# Binding the strands and loops of a Variovorax DUF1488 protein

The surface covered by this 92-residue helical minibinder is a patch of β-strands and neighbouring loops on a DUF1488 domain-containing protein from an unclassified Variovorax.

Target sequence: MTSDAIYCFDRASVLFSIYPDGLTGRRVIAEISEDALRDLFGATGGGDSLVQACREHFGVIEQTALHHHRRDPTRPVALVTDDFSVSAVVSEA

Starting binder: SDLELVEEKLEELKKFIDKFKNGDLSAFEDIYFGMAELLKFRGILHIKNRELLLEYAESVEKFMKENKIPEIKIENLEKLLKRIKKFFEENN

This is the structural model for those sequences.
Amino acid sequence: MTSDAIYCFDRASVLFSIYPDGLTGRRVIAEISEDALRDLFGATGGGDSLVQACREHFGVIEQTALHHHRRDPTRPVALVTDDFSVSAVVSEA
Amino acid sequence: SDLELVEEKLEELKKFIDKFKNGDLSAFEDIYFGMAELLKFRGILHIKNRELLLEYAESVEKFMKENKIPEIKIENLEKLLKRIKKFFEENN
């Protein structure tokens, strides 16, 4: 699912897709900041490392993005470090 | 049906490509992710749909190279085009 994630230098984020209504439904493009990927998900370098961290931890990242979208579908999903609980990250690992 | 879904997604992709070629560069990500999602559906393997996706991808790449589009977007699309070609070589 996350093989299509891409680093966006202009936004300092990794972009990815979520499917709130299942794979046959609508696509929502979401992002996670490079800081969140470094702080929480082990990214250690540039864009390739950031994308890989997003892929390796996509379960919790996707779940968090879906939660944000379902709470407010009219707002873009832009995840930062504070959007993740330590408990959720540890449980995913 | 899966075939009808793929046909609808190809139509939506064409609309984003048209927006992009008309100067709406914000459509790039919808083009990129739209192409990538099509590989998840078996209906893309039908010869007509495969040919159309390849035509769209090559058309966007050509447009980006002929215009002043940021090099990083071209690189991302080139990587995606290689994935698409490899996918079709591996799945008949």

Binder helix 2 lies across the target's Ile6, Leu15, Phe16 and Ile29 and reaches its Asp4, Tyr19 and Arg27. Helices 1 and 4 touch the edges of the patch. All structures and outcomes here come from computation, with no experimental measurement.

Each round changes binder residues in the current lead, initially the starting design, and is compared with that lead.

## Helix 2 and its flanking contacts

Round 1 makes Lys40→Arg/Lys73→His. Lys40, in helix 2, packs against target Leu23, while Lys73 in helix 4 has no stable partner. The pair is predicted to strengthen binding and becomes the current lead. Arg40 keeps Leu23 and adds packing and a hydrogen bond with target Tyr19. Its longer reach may explain the gain, although His73, still away from the target, is not tested separately.

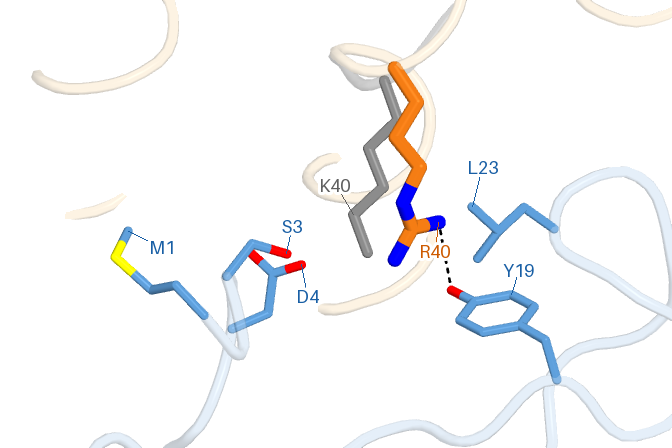
Lys40→Arg near target Tyr19 and Leu23, with the old side chain gray, the new one orange and target residues blue. Here and below, any dashes link polar atoms that lie close in one sampled model; some don't hold up in repeat predictions, and the text doesn't count them.

Round 2 tries Lys9→Asn/Phe33→Pro/Arg83→Val. Lys9 in helix 1 grazes target Gly25, and Arg83 in helix 4 forms a salt bridge with target Asp4. Phe33 in helix 2 rests on the target's Asp4, Ile6, Leu15, Phe16, Arg27 and Ile29. The variant is predicted to diminish binding sharply, and no reliable placement emerges. Losing so well connected a ring is a likely cause, and proline can also distort a helix.

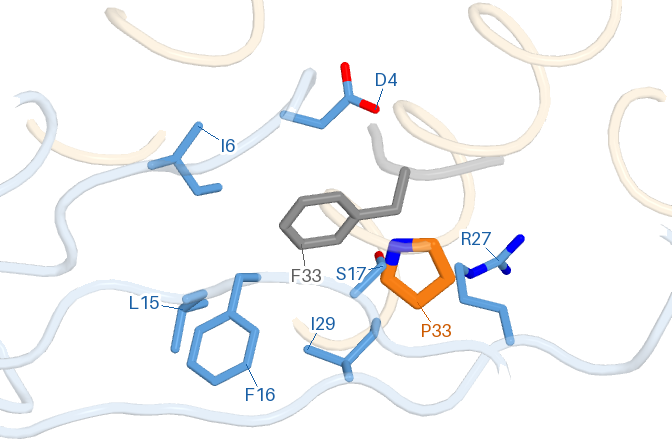
Phe33→Pro overlaid on the lead's pose, with target Ile6, Leu15, Phe16 and Ile29.

In round 3 the changes are Glu37→Arg/Asn76→Leu. Glu37 in helix 2 hydrogen-bonds to target Tyr19 and pairs with target Arg27, packing against both. Asn76 in helix 4 leans on target Ile6. The result ranks far worse, with an uncertain binding position. Arginine at 37 would replace attraction to Arg27 with repulsion, though Leu76 may share the blame.

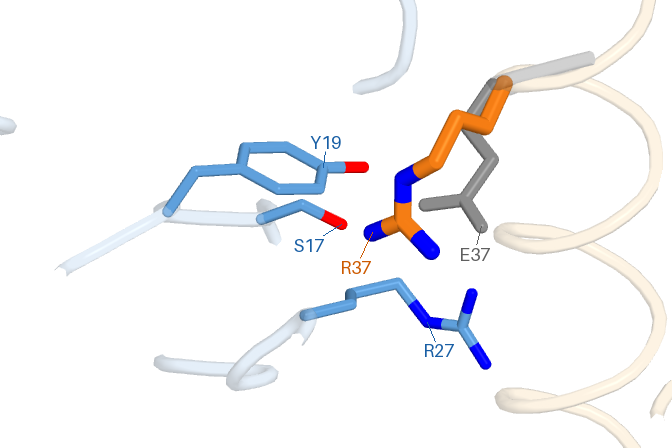
Glu37→Arg overlaid on the lead's pose, beside target Ser17, Tyr19 and Arg27.

Round 4 combines Phe16→Asn/Glu37→Asp. The binder's Phe16, in helix 1, only brushes target Arg27, while Glu37 holds target Tyr19 and Arg27. This is predicted to weaken binding. Asp37 retains the hydrogen bond and salt bridge but no longer packs on Arg27, and Asn16 makes no lasting contact. The shorter acid may fit less well, or the lost ring may have supported the binder's fold.

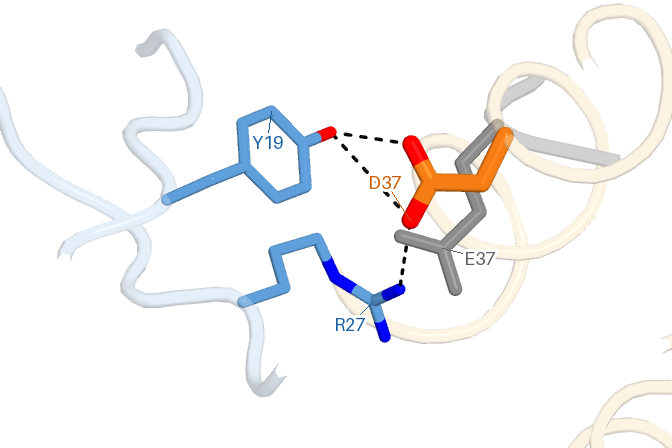
Glu37→Asp with target Tyr19 and Arg27.

Round 5 alters helix 2 with Glu29→Ala/Asp30→Tyr/Phe33→Arg. Glu29 packs on target Leu15 and pairs with target Arg11. Asp30 has a salt bridge and a backbone hydrogen bond with target Arg27, and Phe33 covers the hydrophobic strands. The combination is predicted to be very harmful and cannot be placed with confidence. Removing two acids while putting a charge on the hydrophobic patch probably leaves a poor match.

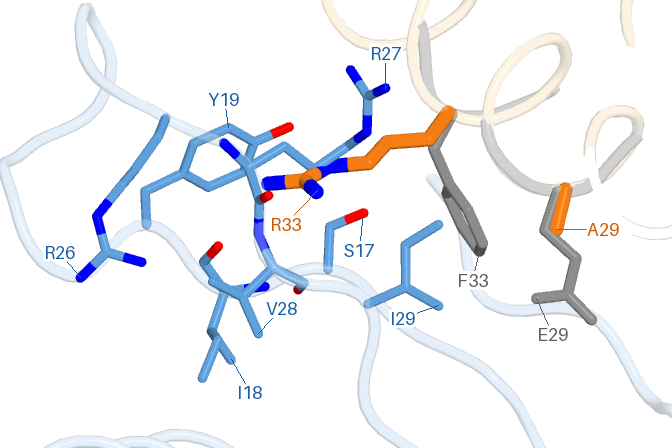
Phe33→Arg and Glu29→Ala overlaid on the lead's pose, near target Ser17, Tyr19, Arg27 and Ile29.

Round 6 brings Glu29→Leu/Arg40→Tyr/Asn76→Ala. The outgoing residues touch the target at Arg11 and Leu15, at Tyr19 and Leu23, and at Ile6, respectively. The variant ranks far worse. Leu29 packs on target Leu15 and Ile29, and Ala76 still meets Ile6, but Tyr40 turns to target Met1 and Thr2. Binder Phe41 also loses target Thr24, so a looser hold on that loop may contribute.

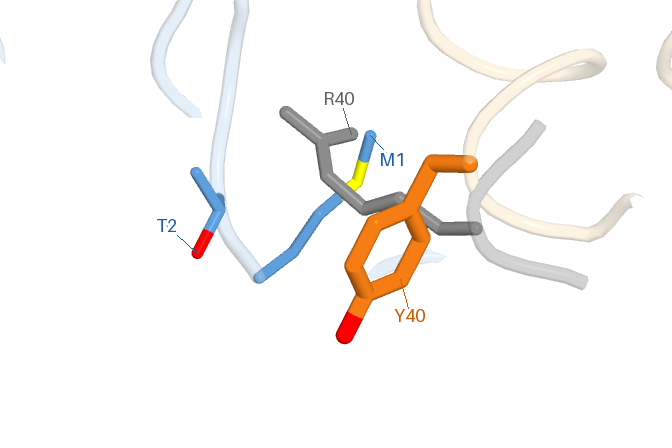
Arg40→Tyr beside target Met1 and Thr2, with the old binder overlaid on the new pose.

## Helix 4, the binder's loops and the central patch

Round 7 introduces Arg42→Pro/His46→Glu/Ile72→Gln. The first two positions lie in a loop and the third in helix 4, and none has a persistent target contact. The set is predicted to boost binding and is carried forward. Gln72 now hydrogen-bonds to the backbone of target Tyr7 and Phe9, which isoleucine's hydrocarbon side chain cannot do. That is a plausible source of the gain, though Pro42 and Glu46 could help indirectly without touching the target.

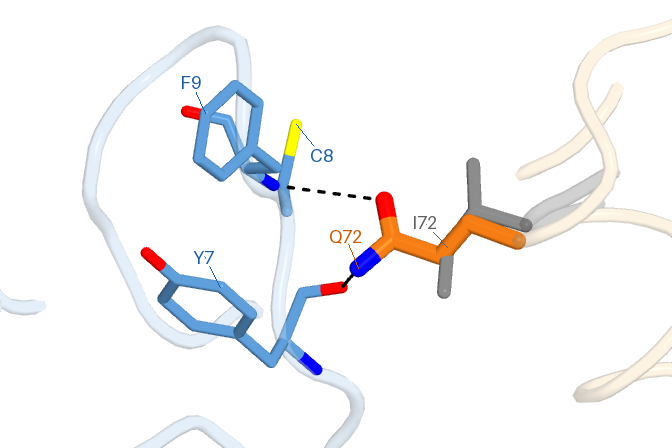
Ile72→Gln alongside target Tyr7, Cys8 and Phe9.

Round 8 tests Ile47→Glu/Ile69→Lys/Asn76→Asp. Ile47 in helix 3 and Ile69 in a loop make no regular contact with the target, whereas Asn76 touches target Ile6. These changes are predicted to weaken binding greatly, leaving the complex poorly defined. Charges in place of two isoleucines may unsettle the binder's fold, and an acid is an awkward neighbour for Ile6.

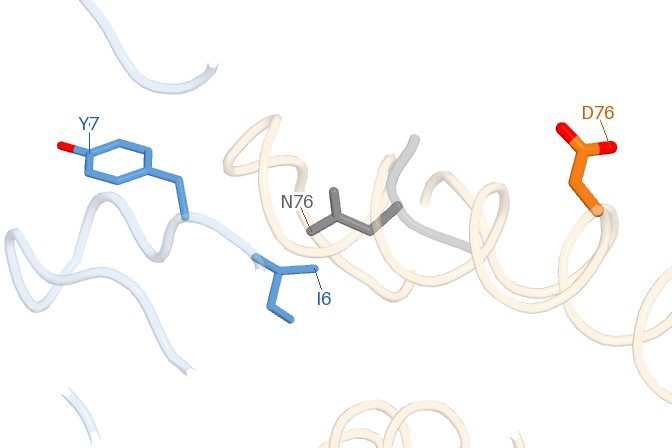
Asn76→Asp overlaid on the lead's pose, next to target Ile6 and Tyr7.

Round 9 pairs Phe33→His/Glu37→Arg, replacing the ring on the target's hydrophobic strands and the acid that engages its Tyr19 and Arg27. The design ranks far worse and has no dependable docking arrangement. Histidine is aromatic, but it is smaller and more polar than phenylalanine, and Arg37 again would face a like charge. Either could be responsible.

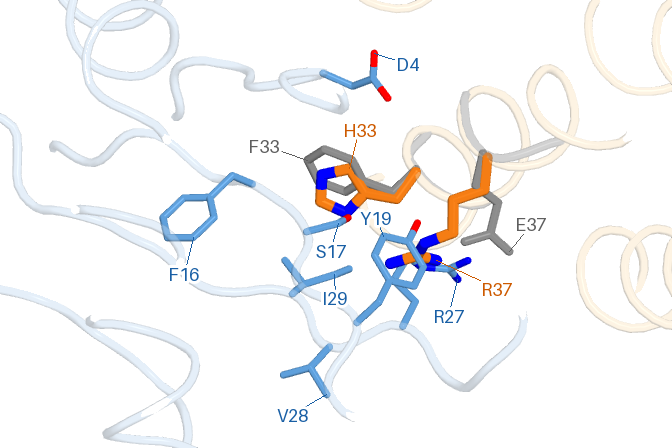
Phe33→His and Glu37→Arg overlaid on the lead's pose, near target Phe16, Tyr19, Arg27 and Ile29.

With Glu37→Ser/Asn76→Asp, round 10 revisits the partner of target Tyr19 and Arg27 and the neighbour of target Ile6. The pair is predicted to diminish binding heavily. Ser37 hardly reaches either partner, while Asp76 stays on Ile6. The hydrogen bonds from binder Arg40 and Gln72 disappear too, suggesting that polar contacts loosen on both sides of the patch.

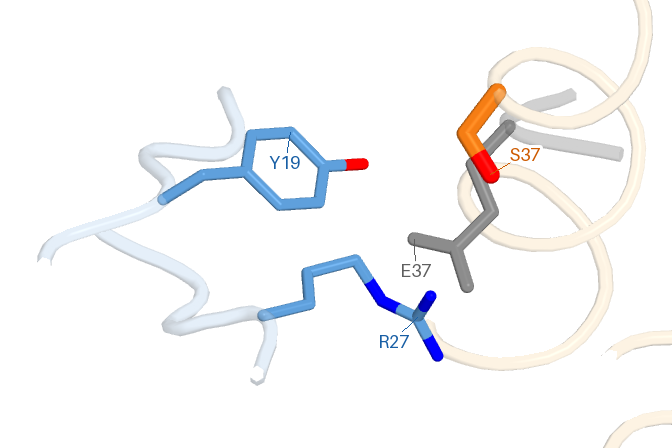
Glu37→Ser with target Tyr19 and Arg27.

## Helix 1 and the contacts along helix 2

Round 11 makes Leu5→Val/Glu29→Pro/Val60→Ala. Leu5 in helix 1 rests on target Thr24, Glu29 rests on target Leu15, and Val60 in helix 3 has no consistent contact. The trio is predicted to be helpful and becomes the current lead. Val5 keeps Thr24, and Pro29 packs on target Leu15 and Ile29. Binder Lys9 gains a hydrogen bond to the backbone of target Gly25, while binder Phe28 and Phe33 pick up target Ile6 and Ala5, respectively. Arg40 gives up its polar links to target Asp4 and Tyr19.

Proline is nonpolar and often fits near the start of a helix, so it may help seat helix 2. However, Leu29 reached the same partners in the much lower-ranked round 6 variant, so those contacts alone do not ensure a gain.

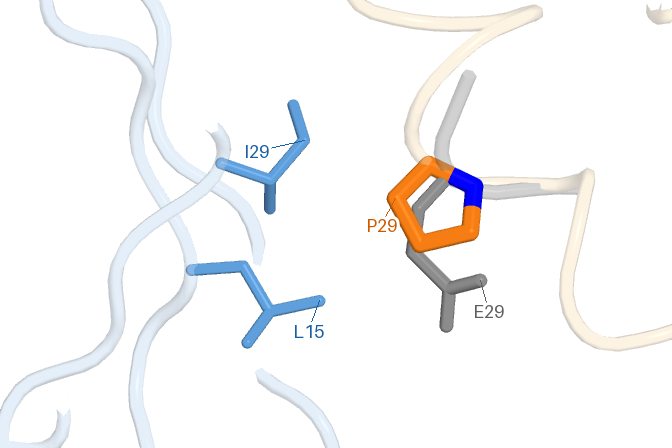
Glu29→Pro against target Leu15 and Ile29.

Round 12 applies Phe16→Gln/Glu37→Asp/Asn76→Met. Binder Phe16 skims target Arg27, Glu37 engages target Tyr19 and Arg27, and Asn76 meets target Ile6. This ranks far worse. Asp37 again keeps its polar bonds but loses packing on Arg27, and Gln16 has no stable partner. Met76 stays on Ile6, while binder Phe28 leaves it. These modest shifts do not fully explain so large a drop.

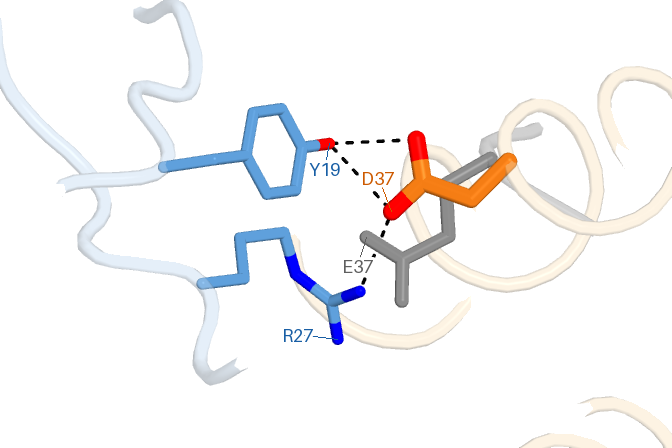
Glu37→Asp beside target Tyr19 and Arg27.

Round 13 tries Phe33→Lys/Asn76→Leu/Arg83→Ile. Phe33 now spans the target's Asp4 to Ile6, Leu15 to Ser17, and Ile29. Asn76 touches target Ile6, and Arg83 pairs with target Asp4. The set is predicted to be severely harmful, with no trustworthy pose. A flexible, charged lysine is probably a poor substitute for a broad ring, and isoleucine cannot keep the salt bridge.

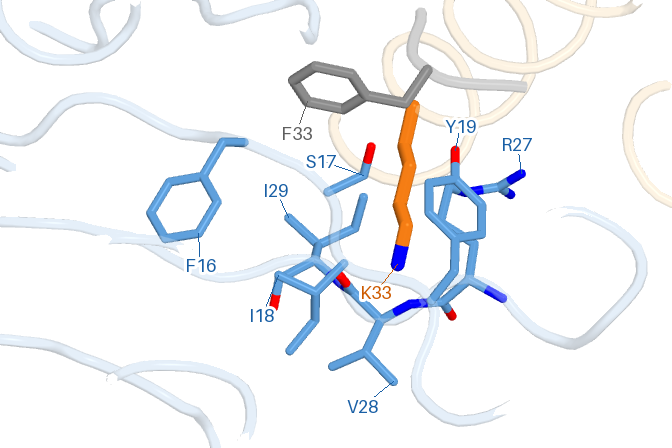
Phe33→Lys overlaid on the lead's pose, near target Phe16, Ser17, Arg27 and Ile29.

In round 14, Phe28→Ile/Phe33→Arg/Gln72→Arg replaces a helix 2 ring on target Ile6, the central ring and the hydrogen bond partner of the target's Tyr7 backbone. It is predicted to weaken binding drastically, and the binder's position is unresolved. As in round 5, a charge at 33 seems ill suited to the patch, though the other changes also disturb existing contacts.

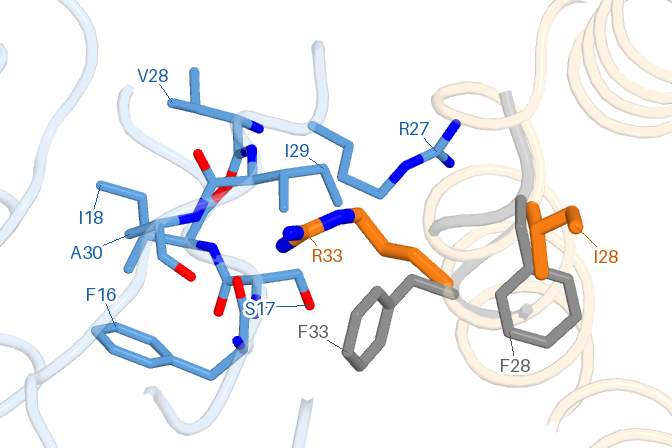
Phe33→Arg and Phe28→Ile overlaid on the lead's pose, near target Phe16, Arg27 and Ile29.

## The polar rim and the target's loops

Round 15 makes Glu37→Asn/Arg40→Lys/Arg83→Glu. On the target, Glu37 holds Tyr19 and Arg27, Arg40 packs on Leu23, and Arg83 pairs with Asp4. The variant ranks far worse and docks differently. Asn37 meets target Gln63 and Thr64, Lys40 meets target His67, and Glu83 meets target Val90. Neutralising one charge and reversing another probably spoils the match to the original site.

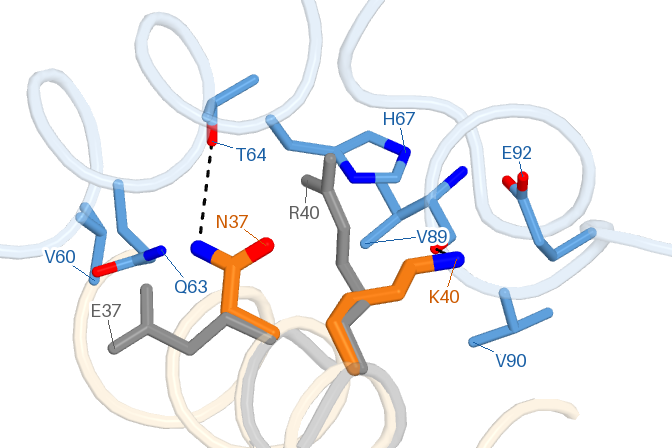
Glu37→Asn and Arg40→Lys near target Gln63, Thr64 and His67, with the old binder overlaid on the new pose.

Round 16 introduces Val5→Tyr/Lys9→Tyr/Asp30→Tyr. Val5 and Lys9 pack on target Thr24, Lys9 hydrogen-bonds to the backbone of target Leu23 and Gly25, and Asp30 grips target Arg27. The tyrosines are predicted to diminish binding steeply, and no convincing complex forms in the model. Their bulk may crowd the loop, and Tyr30 cannot supply the salt bridge.

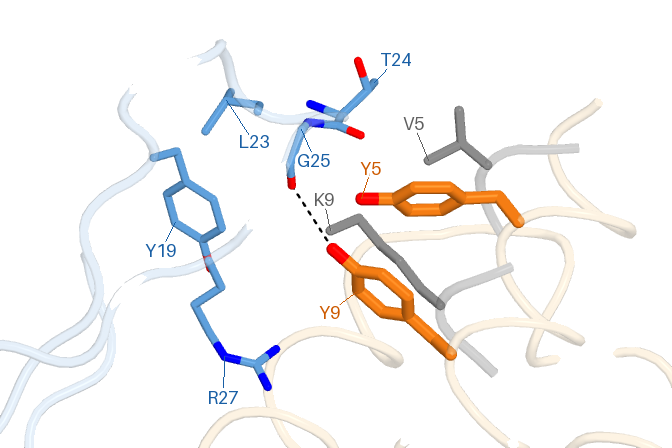
Lys9→Tyr and Val5→Tyr near target Leu23, Thr24 and Gly25.

## The whole interface

The best design is the round 11 lead, which also carries the changes from rounds 1 and 7. It ranks far better than the start, and its interface is predicted with confidence.

Final binder: SDLEVVEEKLEELKKFIDKFKNGDLSAFPDIYFGMAELLRFPGILEIKNRELLLEYAESAEKFMKENKIPEQHIENLEKLLKRIKKFFEENN

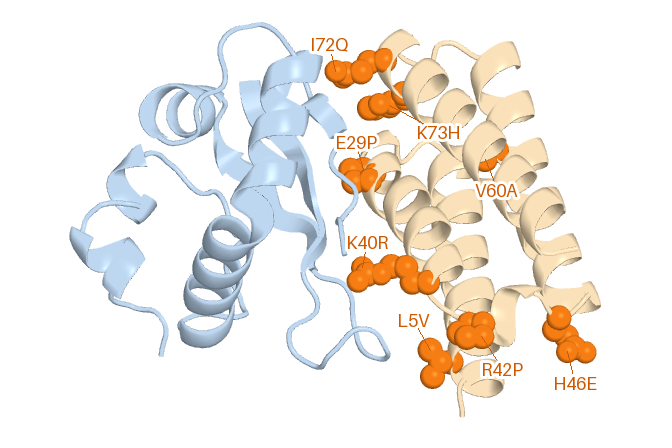
The final complex, with the target pale blue, the binder pale orange and side chains that differ from the start shown as orange spheres.

The predictions favor a hydrophobic centre with a well matched polar rim, although every round combines changes and no single one is isolated. Binder Phe33 covers the target's strands, flanked by Pro29 on target Leu15 and Ile29, and by Phe28 and Tyr32 on target Ile6. Around them, the favored arrangement has acidic Asp30 and Glu37 facing target Arg27, Glu37 also bonding to target Tyr19, and basic Arg83 facing target Asp4. Gln72 and Lys9 donate hydrogen bonds to the target's backbone, while Val5, Arg40 and Phe41 pack along its Leu23–Thr24 loop.

The predictions argue against proline, histidine or a positive charge at binder position 33, shortening or reversing the acid at 37, removing the charge at 30 or 83, and adding bulky rings beside the loop. Binder Asn76, Phe16, Ile47 and Ile69 also look safer left alone, since every variant that replaces them ranks worse.